# A minibinder against a tryptophan-bearing site on a cupin protein

A tryptophan near the target's C-terminus was the landmark of this site, which also took in neighbouring strands and loops. The target was a quercetin dioxygenase-like cupin family protein from Alphaproteobacteria, and the binder a helical miniprotein of 66 residues. All structures and binding changes below were computed, not measured.

Target sequence: MSPSNPKTMTVSHPGKAVRSPEGVATAPFWVEMLLEGGDGENTAMRATLDPGTITRWHTHPKGQLLYVLSGRGLAQNEGGPVENLRAGDAVWFAPGERHWHGAANDSPFSYVSIQPSENGSAVEWLDHVERRP

Starting binder: SRREREGRRFLAEMRRKLLAAVRAGRMSHLGTMEFDALVADYTRAVRKNDPAREEYAEKMRELVNG

Predicted structure:
């Protein structure tokens, strides 16, 4: 019995954040699942990162839409410039696009992200980012 | 190398068990993120012949079997 999006309206209230998995970023960050889904379905989470916390390089098999809630963030695709992110900004990372994102060194950063899975995986983790700012 | 081929066979087995757990509703989205981080670290440890690969392998087994 495979997981799937709920078949009717649901409301998720704040207060269920948990620590991020080990080894995905330079420091733990806090995640709250907003919507669970099966392969190919919308699966969404809210993340809150302390200043200076950034993810490893990674890809998403179905892409990732990231919408900034608060603070100041950074994002970069492979070969591109580091982009500065602020509340209200949205970032699309295409399927297979190698990228990282995180909090600016002097600001926390919070966002909602949507990254559907494929074959039970929503992410392929790569190497850690060498620290640049 | 033989070590790298054996590592790929192990990962294929773990991926299959992960998928079974996901389909049975026994694995959350965050659980799959943790598994994928272990895959990356295991793969690097295999390439470097780093004995830490055994710890990553054990964690993957626990995750997919729990």
């Amino acid at each position: 019995m495979s997981p799937s999006n709920p078949k009717t309206m649901t409301v998720s209230h704040p207060g269920k954040a948990v620590r991020s998995p080990e080894g995905v970023a330079t420091a733990p960050f806090w995640v709250e699942m907003l919507l669970e889904g099966g392969d190919g379905e919308n699966t969404a989470m809210r993340a809150t990162l302390d200043p200076g916390t950034i993810t490893r390089w990674h890809t998403h098999p179905k892409g990732q839409l990231l919408y900034v809630l608060s603070g100041r963030g950074l994002a970069q695709n492979e070969g591109g410039p580091v982009e500065n992110l602020r509340a209200g900004d949205a970032v699309w990372f295409a399927p297979g696009e190698r990228h990282w994102h995180g909090a600016a060194n002097d600001s926390p950063f919070s966002y909602v992200s949507i990254q559907p899975s494929e074959n039970g995986s929503a992410v392929e983790w790569l190497d850690h980012v060498e620290r640049r700012p | 190398s033989r070590r790298e081929r054996e590592g790929r066979r192990f990962l294929a087995e773990m991926r299959r068990k992960l998928l079974a757990a996901v389909r049975a509703g026994r694995m959350s989205h965050l659980g799959t993120m943790e598994f994928d981080a272990l895959v990356a670290d295991y793969t690097r440890a295999v390439r470097k012949n780093d004995p830490a690969r055994e710890e990553y392998a054990e964690k993957m087994r626990e995750l997919v079997n729990g």

The binder's second helix ran from target Met33 and Thr43 to Trp125 and Arg56, while its first met the target's N-terminus and Asn119. Each step made substitutions in the incumbent, the best binder so far.

## The first helix and the edge of the strands

Arg15→Tyr replaced an arginine that grazed target Asn119, Gly120 and Ser121. It greatly loosened predicted binding, and no reliable complex emerged. Such light contacts hardly explained the loss, though a rigid ring may have suited this polar loop poorly.

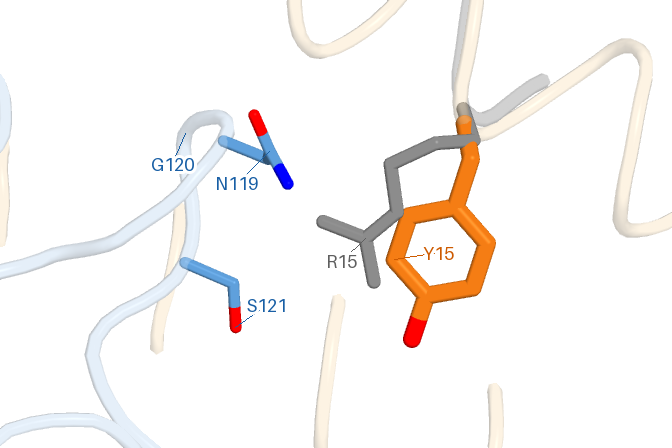
Arg15→Tyr beside target Asn119, Gly120 and Ser121, with the old side chain gray, the new one orange and target residues blue. Here and below, any dashes link polar atoms that lie close in one sampled model; the text follows the consensus of the predictions, so the two can differ.

Ser28→Asn/His29→Tyr changed a loop serine that brushed target Glu36 and a histidine resting on target Met33 and Thr43. Modelled binding afterwards was about the same. The tyrosine additionally reached target Ala122 and hydrogen-bonded to Gln115, but the pair brought no net benefit.

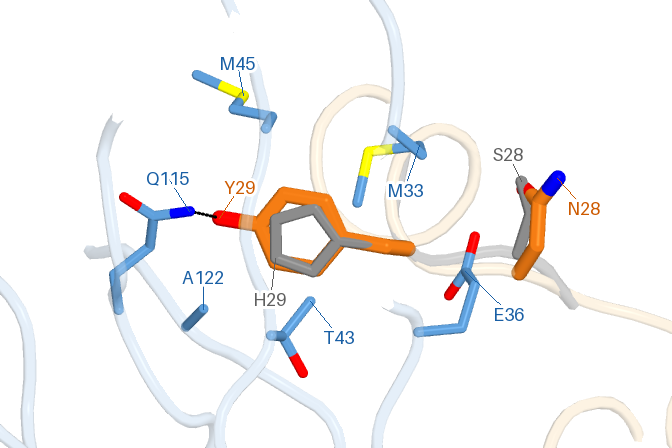
Ser28→Asn/His29→Tyr among target Met33, Glu36, Thr43, Met45, Gln115 and Ala122.

## Around Trp125 and Pro21

Leu19→Ser/Ala40→Ile altered residues lying against target Asn119 and Trp125, respectively. The predicted consequence was a large loss, with no dependable placement of the binder. Either lost leucine packing or a branched side chain crowding the tryptophan could have been responsible.

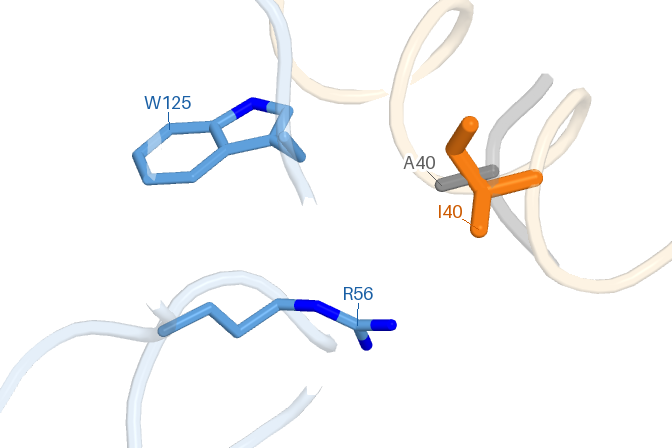
Ala40→Ile beside target Arg56 and Trp125.

Glu34→Tyr replaced a second-helix glutamate leaning on target Pro21. Computed binding went up, and this design became the incumbent. The tyrosine kept the contact, although binder Arg23 lost a backbone hydrogen bond to target Ser2. Aromatic rings stack well on proline, so tyrosine probably offered a better surface than a charged side chain.

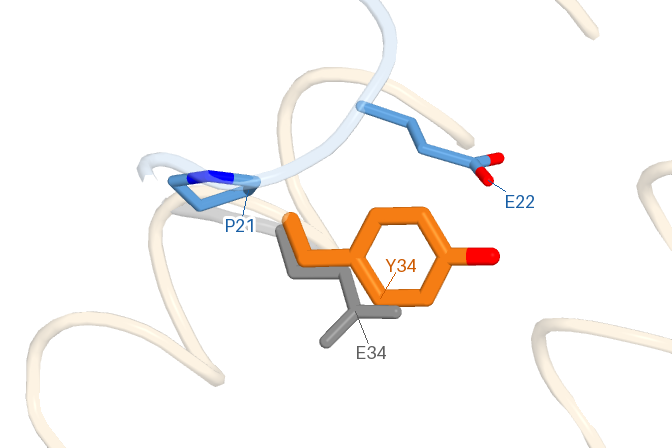
Glu34→Tyr beside target Pro21 and Glu22.

## Along the second helix

His29→Lys revisited the histidine on target Met33 and Thr43. It did not appreciably move predicted binding. The lysine kept both neighbours, reached target Glu36 and hydrogen-bonded to the Gly37 backbone. Exposed polar contacts often do little more than replace those with water.

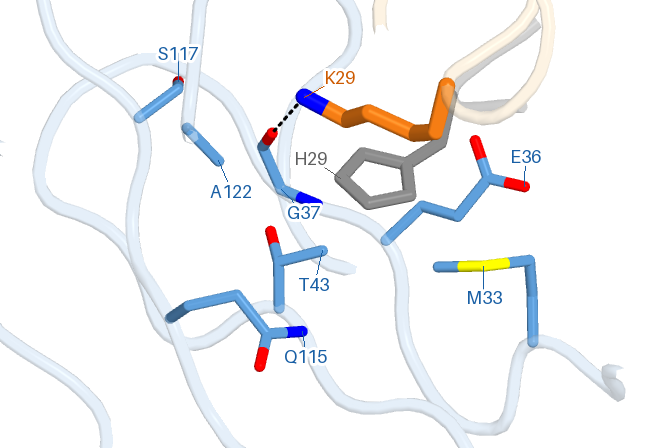
His29→Lys among target Met33, Glu36, Gly37, Thr43, Gln115, Ser117 and Ala122.

Ala40→Asp put a charge in place of the methyl group against target Trp125. It sharply loosened modelled binding and left the binder's position uncertain. This substitution came alone, so the position itself was sensitive, presumably because a carboxylate is costly to bury against an indole ring.

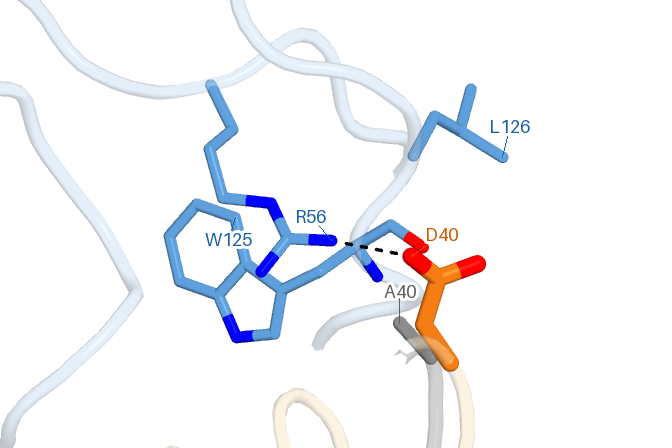
Ala40→Asp beside target Arg56, Trp125 and Leu126.

Leu19→Arg/Leu30→Val changed one leucine on target Asn119 and another on target Pro21 and Val31. Predicted binding was weaker. The arginine only skimmed Asn119, while the valine kept its partners and added target Ser20. Binder His29 left target Thr43, and binder Met33 stopped packing against target Trp125. Neither substitution could be blamed separately.

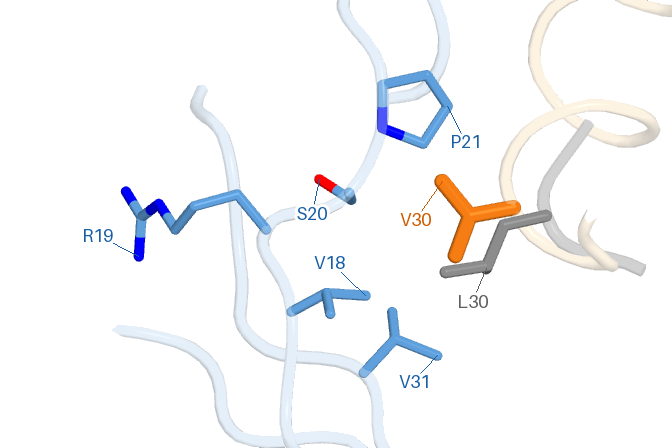
Leu30→Val among target Val18, Arg19, Ser20, Pro21 and Val31.

Leu30→Thr changed only the leucine on target Pro21 and Val31. It made no real difference to computed binding. Threonine held both partners, and binder Arg23 gained backbone hydrogen bonds to target Met1 and Ser2. The same Thr43 and Trp125 contacts vanished as in the previous step. Since threonine resembles valine in shape, that earlier decline may have owed more to Leu19→Arg.

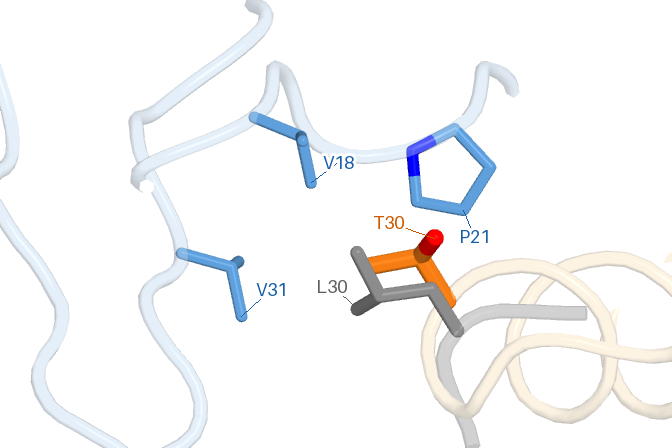
Leu30→Thr beside target Val18, Pro21 and Val31.

Thr32→Asp/Ala40→Gly replaced a threonine just touching target Gly120 and the alanine on target Trp125. Predicted binding fell steeply, and no credible arrangement was found. Glycine removes the methyl group and tends to destabilize helices, but the new aspartate could also have contributed.

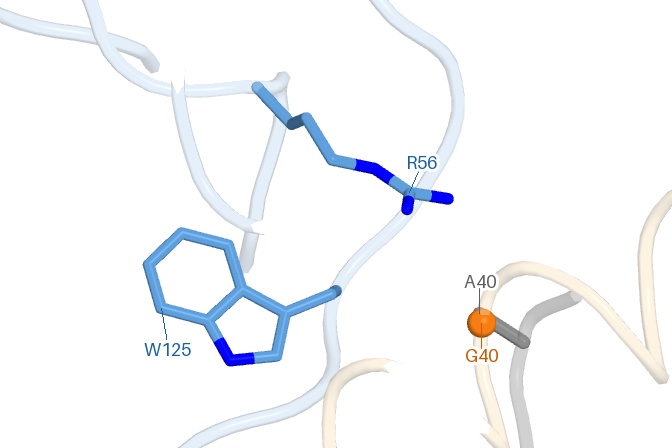
Ala40→Gly beside target Arg56 and Trp125.

Leu30→Met gave the position over target Pro21 and Val31 a longer side chain. Modelled binding stayed put. Methionine traded Pro21 for target Val18, its flexibility apparently letting it settle into an equivalent fit.

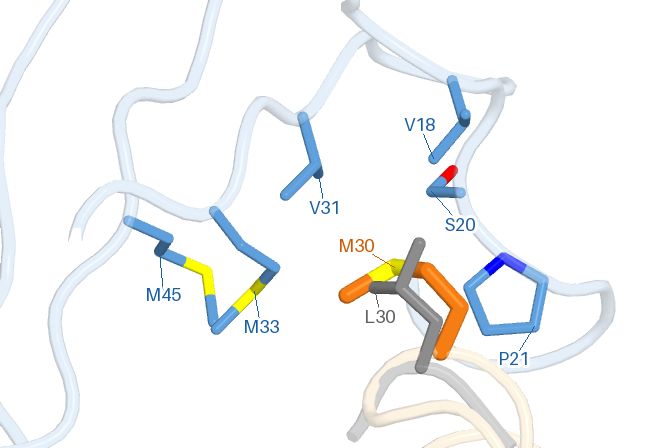
Leu30→Met among target Val18, Ser20, Pro21, Val31, Met33 and Met45.

Ala37→Ser added a hydroxyl to the other alanine on target Trp125. It preserved predicted binding. Serine stayed on the ring and hydrogen-bonded to the backbone of target Glu22, perhaps just repaying the cost of shedding water.

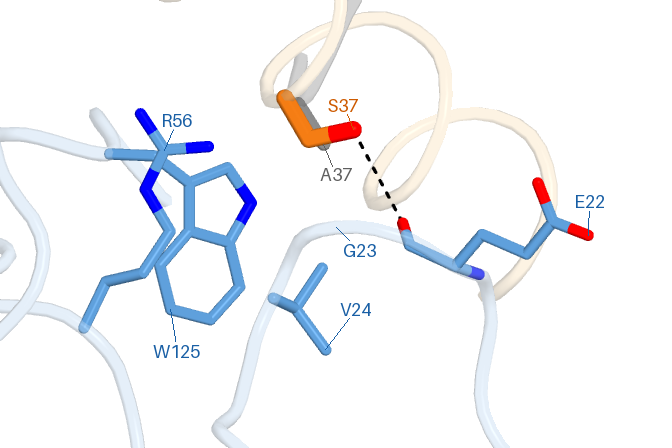
Ala37→Ser among target Glu22, Gly23, Val24, Arg56 and Trp125.

Leu30→Phe brought a ring to the leucine's place on target Pro21 and Val31. Computed binding was far weaker. The ring lay against target Val18, Val31 and Met33, and binder Met33 lost its packing on target Trp125. Threonine had shed that packing harmlessly, so the likelier cause was rigid bulk disturbing how the helix sat.

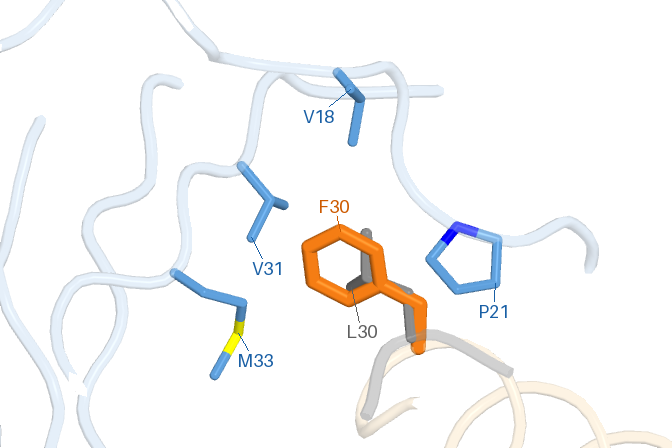
Leu30→Phe among target Val18, Pro21, Val31 and Met33.

## The strand face and the loop before Trp125

His29→Phe/Thr32→Ser changed the histidine on target Met33 and Thr43 and the threonine grazing target Gly120. The predicted result was a gain, and the pair entered the incumbent. Phenylalanine kept the histidine's partners and added target Gln115 and Ala122, serine still only brushed Gly120, and binder Arg23 recovered its bond to target Ser2. A nonpolar ring plausibly suited this patch. However, tyrosine had reached the same residues without benefit, so the lack of a hydroxyl or the accompanying serine may have mattered.

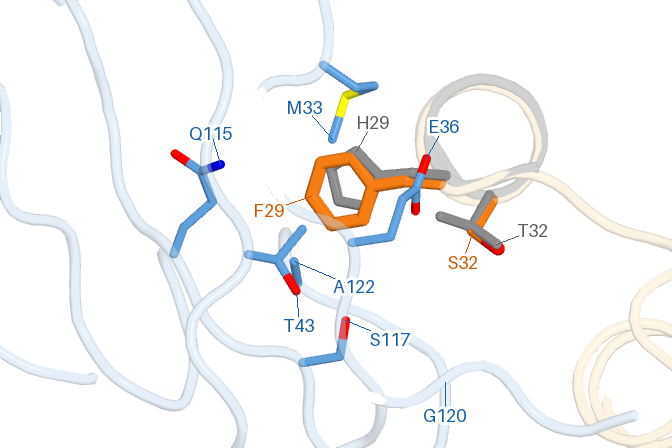
His29→Phe/Thr32→Ser among target Met33, Glu36, Thr43, Gln115, Ser117, Gly120 and Ala122.

Asp36→Gln replaced an aspartate that hydrogen-bonded to target Ser121 and rested on Val123. Modelled binding rose, and the substitution was carried forward. Glutamine kept both interactions and also packed against Ser121. Binder Val22 gained target Gly120, and binder Met33 moved from target Pro21 to Val123, while a salt bridge between binder Arg44 and target Asp127 disappeared. A longer, neutral side chain probably lay more comfortably along this loop.

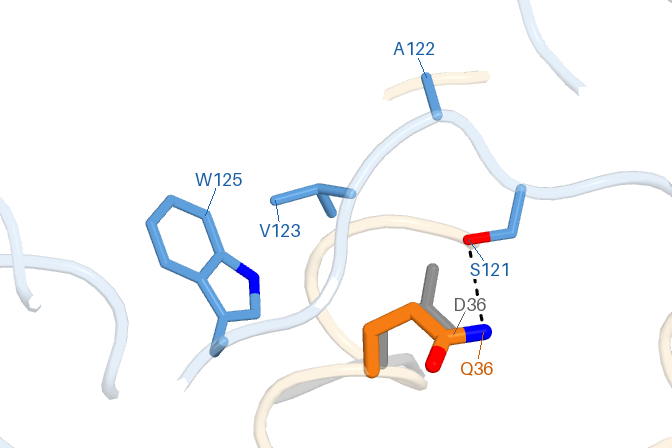
Asp36→Gln beside target Ser121, Ala122, Val123 and Trp125.

## The Glu22 loop and the target's N-terminus

Ala37→Met enlarged a residue resting on target Trp125. It left predicted binding essentially unchanged. Methionine extended to target Gly23 and Val24, suggesting that there was room here but little reward for filling it.

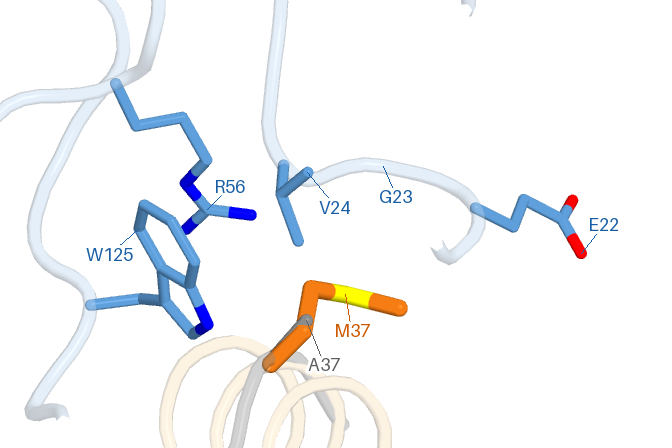
Ala37→Met among target Glu22, Gly23, Val24, Arg56 and Trp125.

Ala24→Phe changed a first-helix alanine in glancing contact with target Met1. It preserved computed binding. The ring likewise only grazed Met1, probably because a chain end offered no firm surface.

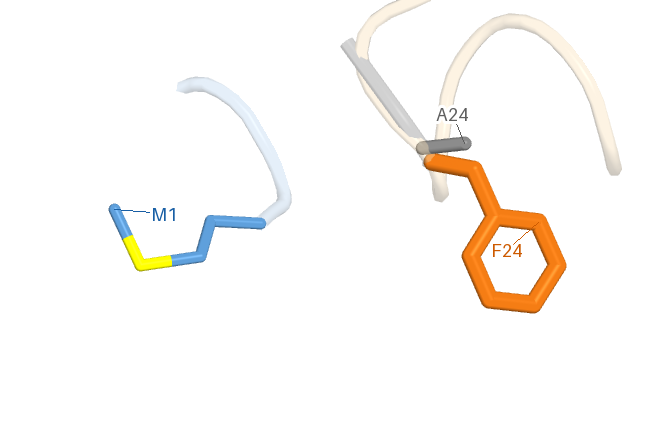
Ala24→Phe beside target Met1.

Lys59→His replaced a third-helix lysine at the fringe of target Glu22. Predicted binding was about the same. Histidine made no lasting contact with the target, implying that the lysine had contributed little.

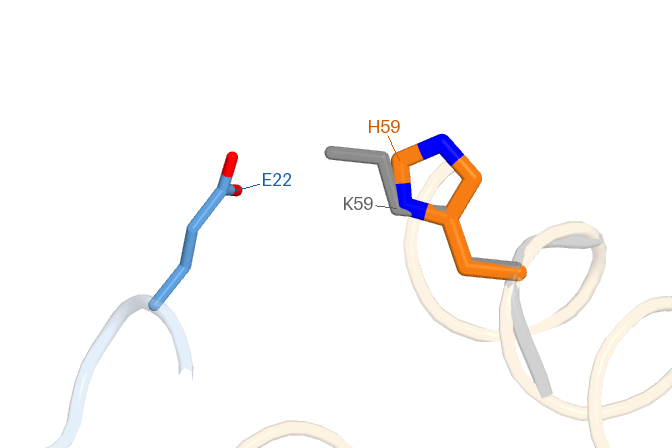
Lys59→His near target Glu22.

## The resulting complex

The best design carried His29→Phe/Thr32→Ser/Glu34→Tyr/Asp36→Gln. It was predicted to bind far better than the starting binder, with a confidently modelled interface.

Final binder: SRREREGRRFLAEMRRKLLAAVRAGRMSFLGSMYFQALVADYTRAVRKNDPAREEYAEKMRELVNG

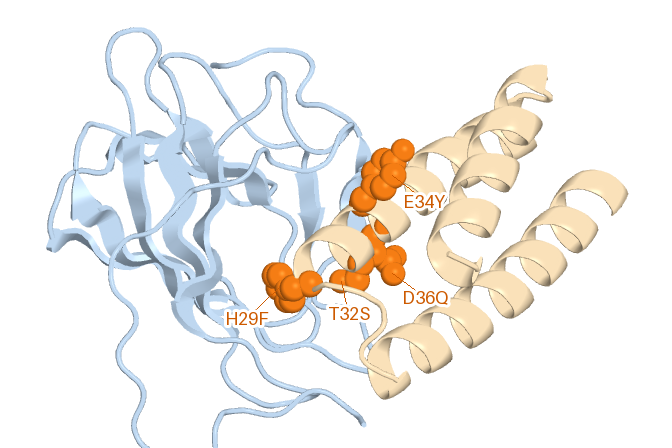
The whole final complex, with the target pale blue, the binder pale orange and side chains that differ from the start as orange spheres.

## What the target wants

The predictions favored a helix laid across target Trp125, meeting it with binder Met33, Ala37 and Ala40, while binder Asp41 paired with target Arg56. Position 37 accepted serine or methionine. Position 40 was best left as alanine: every design that changed it lost heavily in predicted binding, though only aspartate was tested alone.

Elsewhere on that helix, the models favored tyrosine at 34 against target Pro21, and neutral glutamine at 36 along target Ser121 and Val123. They also favored phenylalanine at 29 over target Met33, Thr43, Gln115 and Ala122, tested only together with serine at 32. Position 30, over target Val31, took leucine, methionine or threonine, but phenylalanine was one to avoid.

On the first helix, binder Val22 and Arg23 held the target's N-terminal segment. The predictions argued against tyrosine at 15 and, less conclusively, for keeping Leu19 against target Asn119. Extra hydrogen bonds from positions 29 and 37, and substitutions at the peripheral positions 24 and 59, brought no predicted advantage.